Engineer: What is the target?

Analyst: An HPt domain-containing protein from Flavobacteriaceae, possibly just one domain of it. The site is a helical surface mixing aromatic, aliphatic and polar side chains with several lysines.

Engineer: The target sequence is: MDLSFLEKFTGGDPLKMKKYIALYLDTATVLFNSIGEGIAAEDWEKVCANVHSLKPQITYMGLTNLSELLLKIEEKSKVQDTYSINEIFEQALVVHRQSKQVLEGYLET

Our starting binder is a nanobody: EVQLVESGGGLVQAGGSLRLSCVASGIDIKFHLMAWYRQPPGNERDWVATIQGSITEYADSVKGRFTVSRDNAKNTLYLQMNSLEPEDTATYYCWDAFSQIWGQGTLVTVSS

Computed backbone of the complex, before any changes:
């Protein structure tokens, strides 16, 4: 996790940083749930669209590992590789939950 | 492949209004951090307004007069400019933070 983009963009203002972090946490939760629903339904168009929408959000938070996993999910969705997507998504959920806990900690400071 | 195209600039009297549009192609801007900048003649490019999701922010010089908004169905970013002043004369650019792409700009001239 690297908040340097957000720090530069906000001028390091803690209140502005917390606003963007809170927006990310709300948005990411919705999009991860939608990706999970798409995978369960084998709706690969929905999976690809929601991954595409989530990528800029995680980029602004500097979540490089999560960005790499989502890129793989998007690639595998285009070729409908269900087994790989399920494994990669489980990894992405672990990283998402860990990063969420850290970002929620930033909101408490 | 990613393109931003501004439009809606022109000549307007002081106190008037204009609405600028920025049509995006090759990206879906719904979740992007987007901004308007302006470059007055002979000056550097200045930040005007930012939008990401429900968050909007404005430069002090335009606060209360300008409104940034987005129409996701049209993949278009807007800048509503009211109570225009000669100081608002500039080329206005939209910018996408994710792709770091700029539009070509649209000229706004405010006459006194």
């Amino acid at each position: 996790m690297d908040l340097s983009f957000l720090e530069k963009f906000t001028g390091g203002d803690p209140l502005k940083m917390k606003k963007y972090i809170a927006l990310y946490l709300d948005t990411a939760t919705v999009l991860f749930n939608s990706i999970g629903e798409g995978i369960a339904a084998e709706d690969w168009e929905k999976v690809c669209a929601n991954v595409h929408s989530l990528k800029p959000q995680i980029t602004y938070m500097g979540l490089t590992n999560l960005s790499e996993l989502l890129l793989k999910i998007e690639e595998k969705s285009k070729v409908q590789d269900t087994y790989s997507i399920n494994e990669i998504f489980e990894q992405a959920l672990v990283v998402h939950r860990q990063s969420k806990q850290v970002l929620e900690g930033y909101l408490e400071t | 492949e990613v393109q931003l195209v501004e439009s809606g600039g022109g000549l307007v009297q002081a106190g008037g209004s204009l609405r600028l549009s920025c049509v995006a192609s090759g990206i879906d801007i719904k979740f992007h951090l987007m901004a308007w900048y302006r470059q007055p003649p002979g000056n550097e490019r200045d930040w005007v307004a930012t939008i990401q999701g429900s968050i909007t922010e404005y430069a002090d010089s335009v606060k209360g007069r300008f409104t940034v908004s987005r129409d996701n169905a049209k993949n278009t970013l807007y800048l509503q400019m009211n109570s225009l002043e000669p100081e608002d004369t500039a080329t206005y650019y939209c910018w996408d933070a994710f792709s770091q792409i700029w539009g070509q700009g649209t000229l706004v001239t405010v006459s006194s």

How should I read the comparisons?

Analyst: The structures and binding verdicts all come from computation, not measurement. Each variant is built on the baseline, the best design so far, and compared with it. Numbering is sequential along each chain, not by an antibody scheme.

Engineer: Is predicted binding stronger or weaker with p.Phe31Ile in the binder's CDR1?

Analyst: Much weaker, with no reliable pose. Binder Phe31 lies against target Thr27, Leu31, Ser53 and Gln57, and its backbone hydrogen-bonds to that glutamine. Isoleucine is smaller, so this starting interface may depend on the ring's broad coverage.

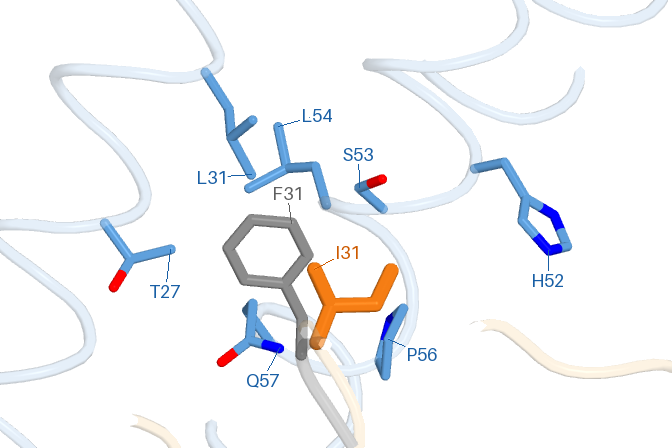
The p.Phe31Ile variant is laid onto the baseline pose near target Thr27, Leu31, Ser53 and Gln57, with the old side chain gray, the new one orange and target residues blue. Each close-up shows one of several predicted models, with close polar atoms joined by dashes; only those that persist from model to model count as bonds in the text.

Engineer: Should we consider p.Gln52Glu, in CDR2, a downgrade?

Analyst: Yes, a large predicted downgrade, leaving the binder's placement uncertain. Binder Gln52 rests against target Tyr20, Leu23 and Tyr60 and hydrogen-bonds to target Gln57. Glutamate keeps the shape but adds a charge, probably costly among those largely nonpolar neighbors.

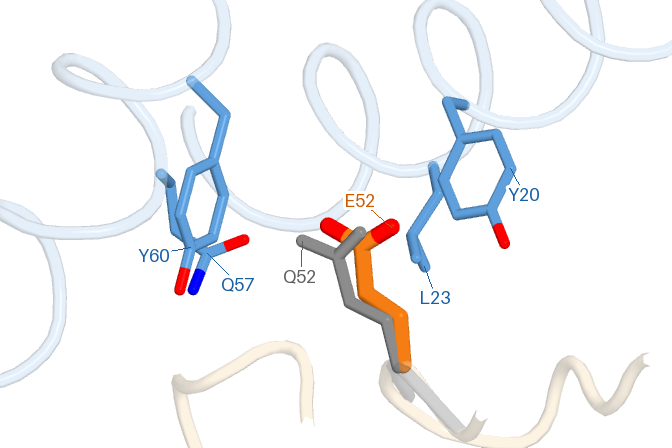
The p.Gln52Glu variant is laid onto the baseline pose beside target Tyr20, Leu23, Gln57 and Tyr60.

Engineer: Would p.Phe98His, in CDR3, leave binding unaffected?

Analyst: No, predicted binding drops sharply, and no convincing complex emerges. Binder Phe98 covers target Pro56, Thr59 and Tyr60. Histidine's smaller, more polar ring may cover that patch poorly.

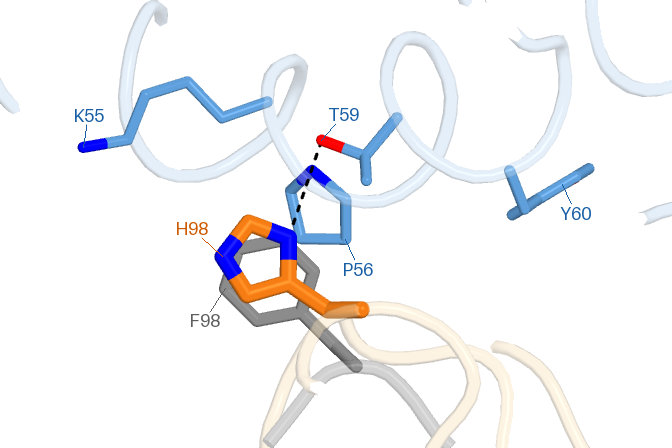
Mutation p.Phe98His is shown with target Lys55, Pro56, Thr59 and Tyr60.

Engineer: Does the nanobody bind better with p.Phe31Leu?

Analyst: No, it is predicted to bind far worse, without a dependable pose. Like isoleucine, leucine is hydrophobic, so that property alone seems unable to replace the ring's contacts around target Thr27 and Leu31 in this baseline.

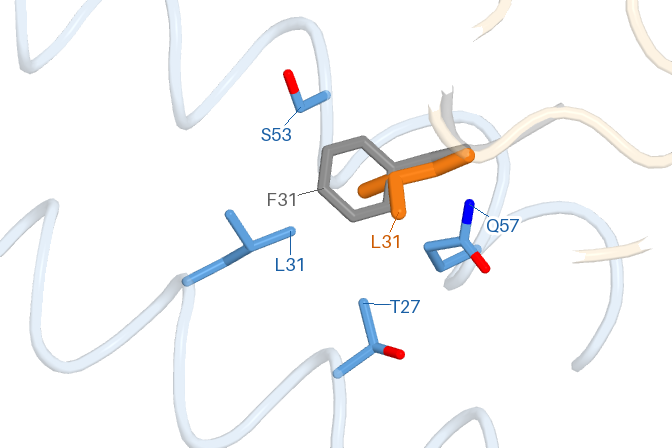
The p.Phe31Leu variant is laid onto the baseline pose near target Thr27, Leu31, Ser53 and Gln57.

Engineer: Does p.Phe31Asn leave binding intact?

Analyst: No, it severely impairs predicted binding, and the pose is unresolved. Asparagine could in principle hydrogen-bond to target Ser53 or Gln57, but that apparently cannot repay the lost nonpolar surface.

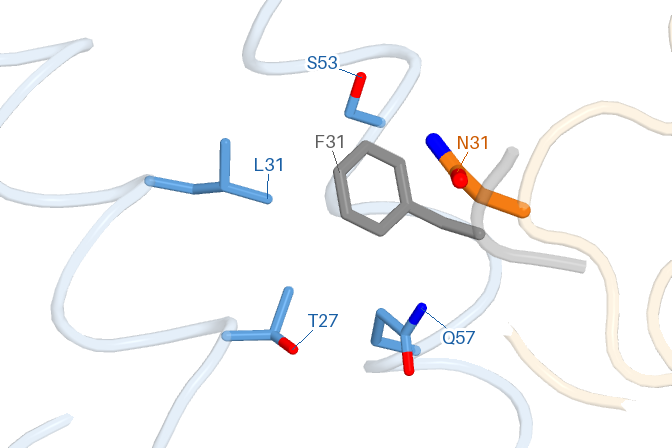
Mutation p.Phe31Asn is shown among target Thr27, Leu31, Ser53 and Gln57.

Engineer: Which word fits p.Gly53Leu in CDR2, stronger or weaker?

Analyst: Stronger, by prediction. Binder Gly53 only grazes target Leu23, whereas leucine settles against both Leu23 and Thr27 of the target. It probably buries surface that glycine, lacking a side chain, leaves uncovered. This variant becomes the baseline.

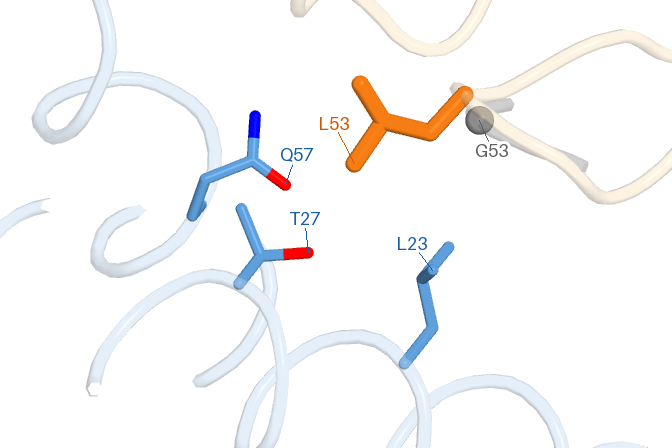
Mutation p.Gly53Leu is shown with target Leu23, Thr27 and Gln57.

Engineer: Is p.Glu57Asp, also in CDR2, a step down?

Analyst: No, the prediction is essentially a lateral move. Binder Glu57 forms a salt bridge with target Lys19, and both contacts and hydrogen-bonds to target Tyr20. The shorter aspartate gives those up for a salt bridge with target Lys16. Either lysine seems an adequate partner, and Glu57 stays.

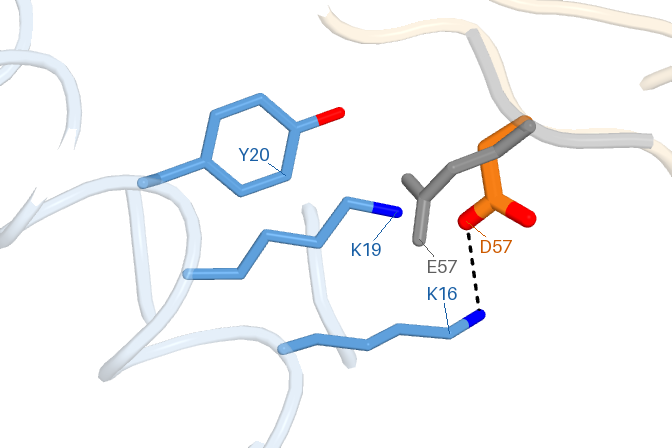
Mutation p.Glu57Asp is shown with target Lys16, Lys19 and Tyr20.

Engineer: Is it true that p.Gln52Leu makes no difference to binding?

Analyst: No, predicted binding rises. Leucine keeps the contacts with target Tyr20, Leu23 and Tyr60 while losing the hydrogen bond to target Gln57. Together with the glutamate result, this suggests that nonpolar packing matters more here than that bond. Leu52 joins Leu53 in the baseline.

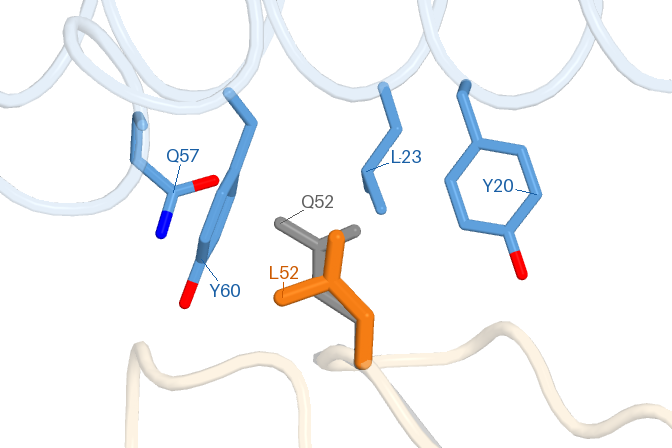
Mutation p.Gln52Leu is shown among target Tyr20, Leu23, Gln57 and Tyr60.

Engineer: Is binding better with p.His32Tyr/p.Phe98Tyr, in CDR1 and CDR3?

Analyst: No, it is predicted to be worse. Binder residue 32 touches target Pro56 either way. Binder Tyr98 retains target Pro56, Thr59 and Tyr60, but loses the contact Phe98 makes with target Lys55 in this baseline. This pair alone cannot tell us which mutation is responsible.

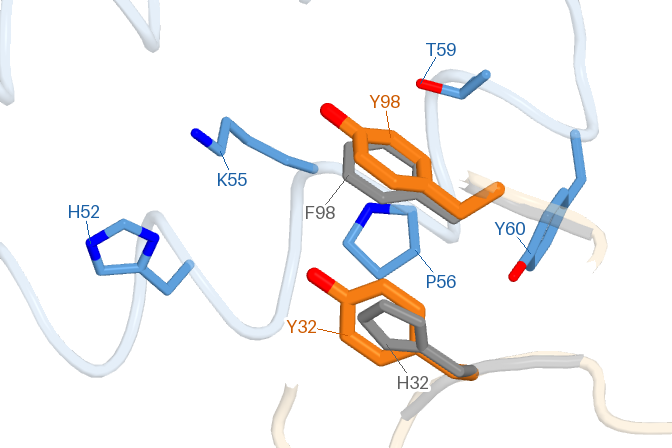
The p.His32Tyr/p.Phe98Tyr pair is shown with target His52, Lys55, Pro56, Thr59 and Tyr60.

Engineer: Does p.Phe98Tyr by itself preserve binding?

Analyst: Yes, predicted binding is essentially untouched, and the baseline stays. The target Lys55 contact disappears again, so it looks dispensable while a six-membered ring covers target Pro56, Thr59 and Tyr60. That implicates binder Tyr32 in the pair's decline, though its contacts do not show why.

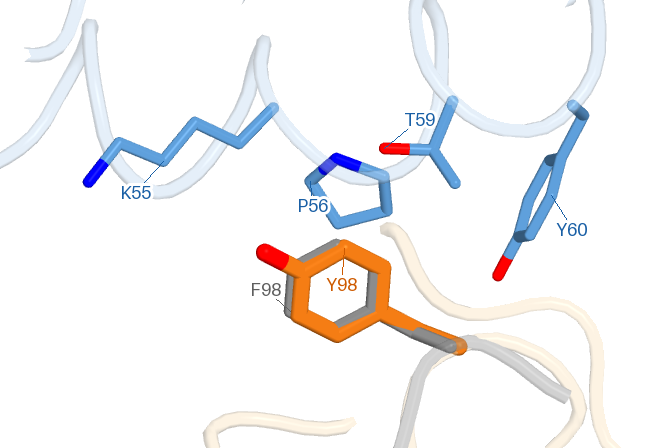
Mutation p.Phe98Tyr is shown with target Lys55, Pro56, Thr59 and Tyr60.

Engineer: Stronger or weaker for p.Phe31Ile/p.Phe98Tyr?

Analyst: Stronger in the prediction, and both mutations enter the baseline. Binder Ile31 leaves target Thr27 and Leu31 for target His52 and Pro56, keeping the contact with target Ser53 and the backbone bond to target Gln57. Binder Tyr98 makes the same contacts as in the single variant.

Since Tyr98 alone is neutral, Ile31 appears to supply the gain, at least alongside it. Yet the same mutation fares badly in the starting design. Perhaps binder Leu53, now covering target Thr27, and binder Leu52 free position 31 to pack elsewhere.

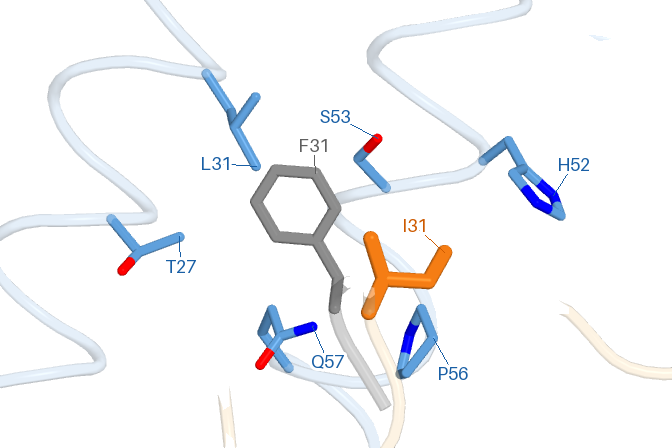
Mutation p.Phe31Ile is shown with target Thr27, Leu31, His52, Ser53, Pro56 and Gln57.

Engineer: Would you call p.Leu33Phe, in CDR1, a downgrade?

Analyst: Yes, a large one by prediction. Binder Leu33 nestles against target Phe5, Phe9 and Tyr60, with a backbone hydrogen bond to that tyrosine. Phenylalanine keeps all of this and also reaches target Tyr20, so lost contacts do not explain the drop. The ring may be too bulky for this aromatic cluster.

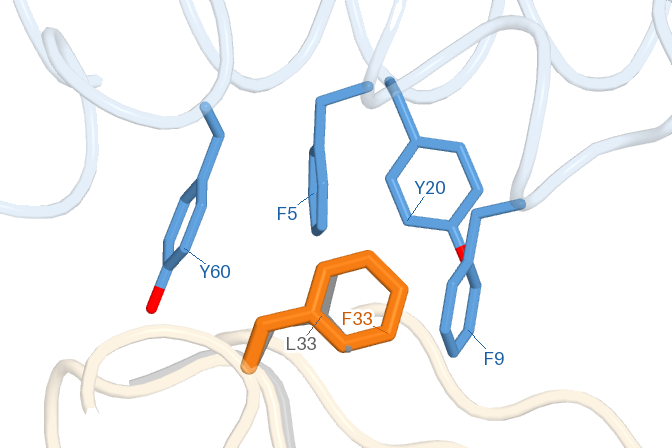
Mutation p.Leu33Phe is shown among target Phe5, Phe9, Tyr20 and Tyr60.

Engineer: Would binding be unaffected by p.Ile31Thr/p.Thr50Ile, in CDR1 and CDR2?

Analyst: No, it is expected to drop. Binder Thr31 adds hydrogen bonds to target Gln57 and the backbone of target Ser53, but loses target His52 and Pro56. Binder residue 50 touches target Phe9 either way, while binder Trp95 loses target Phe5 and Phe9. The new bonds may not repay the lost packing, but neither mutation can be singled out.

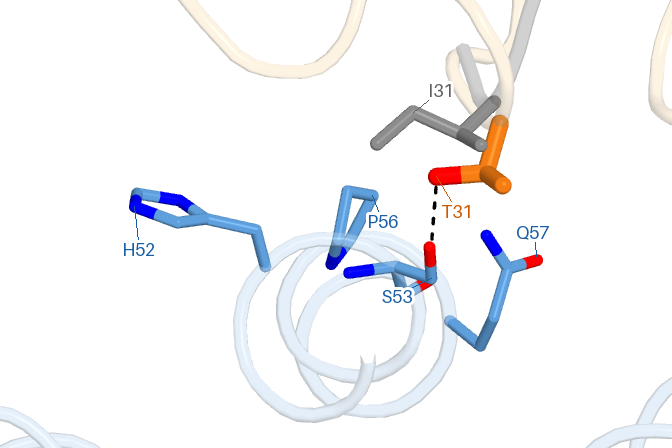
Mutation p.Ile31Thr is shown with target His52, Ser53, Pro56 and Gln57.

Engineer: Does p.Tyr98Asp make for better binding?

Analyst: No, worse in the prediction. Aspartate only skims target Pro56, Thr59 and Tyr60, where tyrosine lies firmly against them. Binder Asp28 gains a hydrogen bond to target His52, which apparently does not make up for the missing ring.

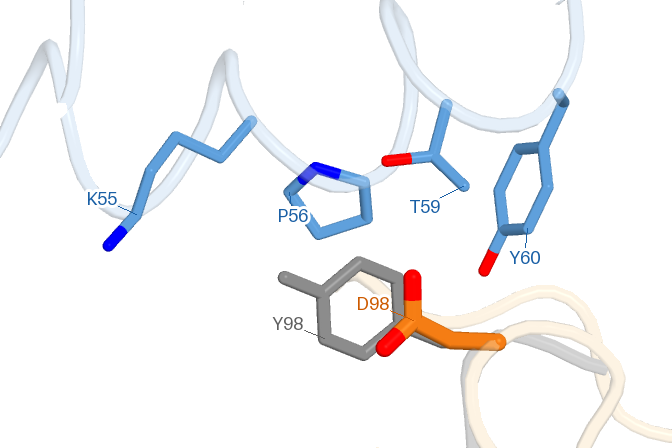
Mutation p.Tyr98Asp is shown with target Lys55, Pro56, Thr59 and Tyr60.

Engineer: Does binding survive p.Leu52Asp/p.Ala97Leu, in CDR2 and CDR3?

Analyst: No, predicted binding is badly impaired, with no trustworthy pose. Aspartate brings charge to where binder Leu52 meets target Tyr20, Leu23 and Tyr60, echoing the glutamate variant. Leucine might also crowd target Phe5, which binder Ala97 already touches. Either or both could be responsible.

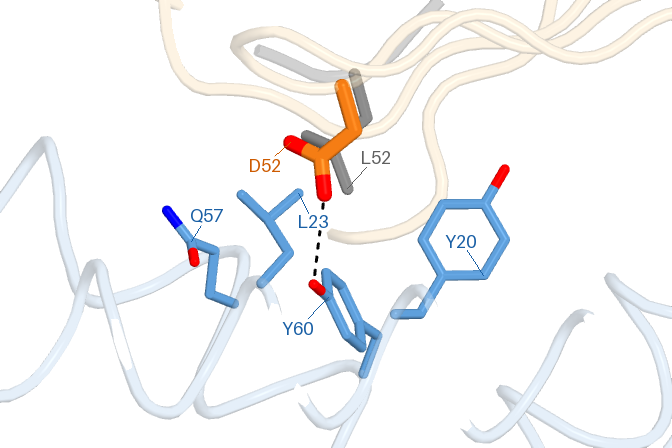
Mutation p.Leu52Asp is shown with target Tyr20, Leu23, Gln57 and Tyr60.

Engineer: Is p.Ile31Val stronger or weaker?

Analyst: Neither; the predictions are about equal. Valine keeps target Ser53 and the backbone bond to target Gln57 but no longer reaches target His52 or Pro56. Binder Asp28 picks up a hydrogen bond to that histidine, perhaps compensating. The baseline keeps Ile31.

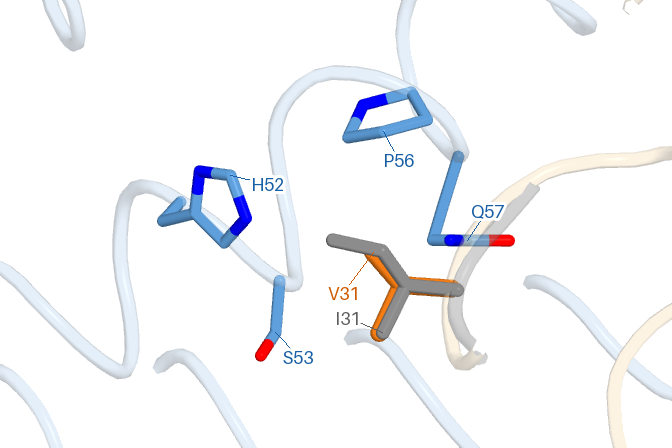
Mutation p.Ile31Val is shown with target His52, Ser53, Pro56 and Gln57.

Engineer: Does p.Leu33Lys count as a downgrade?

Analyst: Yes, a steep predicted downgrade, and the binder finds no convincing placement. Lysine would put a positive charge among target Phe5, Phe9 and Tyr60, probably shedding water without an acidic partner. Taken with phenylalanine, this suggests both size and polarity matter at binder position 33.

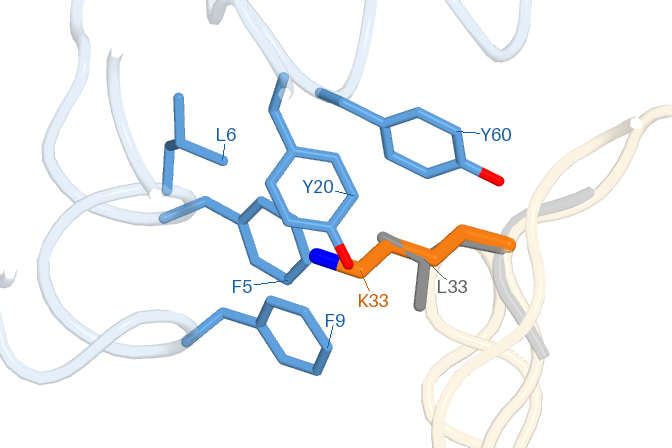
The p.Leu33Lys variant is laid onto the baseline pose near target Phe5, Leu6, Phe9, Tyr20 and Tyr60.

Engineer: Which design comes out best overall?

Analyst: The one carrying p.Phe31Ile/p.Gln52Leu/p.Gly53Leu/p.Phe98Tyr, predicted to bind far better than the start, with a confidently modelled interface. Its sequence is: EVQLVESGGGLVQAGGSLRLSCVASGIDIKIHLMAWYRQPPGNERDWVATILLSITEYADSVKGRFTVSRDNAKNTLYLQMNSLEPEDTATYYCWDAYSQIWGQGTLVTVSS

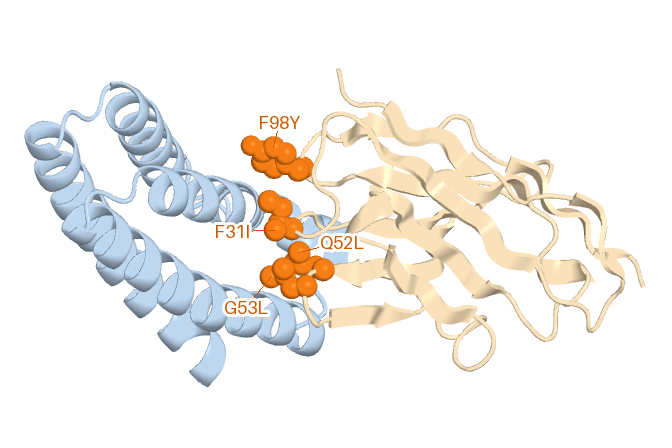
The whole final complex shows the target in pale blue and the binder in pale orange, with side chains that differ from the start as orange spheres.

Engineer: So what does this target want from a binder?

Analyst: The predictions favor well-fitted nonpolar packing. They prefer leucine at binder positions 52 and 53, together covering target Tyr20, Leu23, Thr27 and Tyr60, and at binder position 33, against target Phe5, Phe9 and Tyr60. Binder position 98 suits phenylalanine or tyrosine over target Pro56, Thr59 and Tyr60.

Binder position 31 depends on context: phenylalanine does best at the start, but isoleucine or valine is favored with Leu52, Leu53 and Tyr98 present. Its backbone bond to target Gln57 persists, as does that of binder Leu33 to target Tyr60. Either acidic residue serves at binder position 57, beside target Lys16 and Lys19. Binder His32, Thr50, Ile55, Trp95 and Ala97 complete the interface, though none is varied alone.

On the binder, the predictions argue against negative charge at 52, lysine or phenylalanine at 33, histidine or aspartate at 98, and probably tyrosine at 32. They also caution against assuming that an added contact or hydrogen bond is a gain.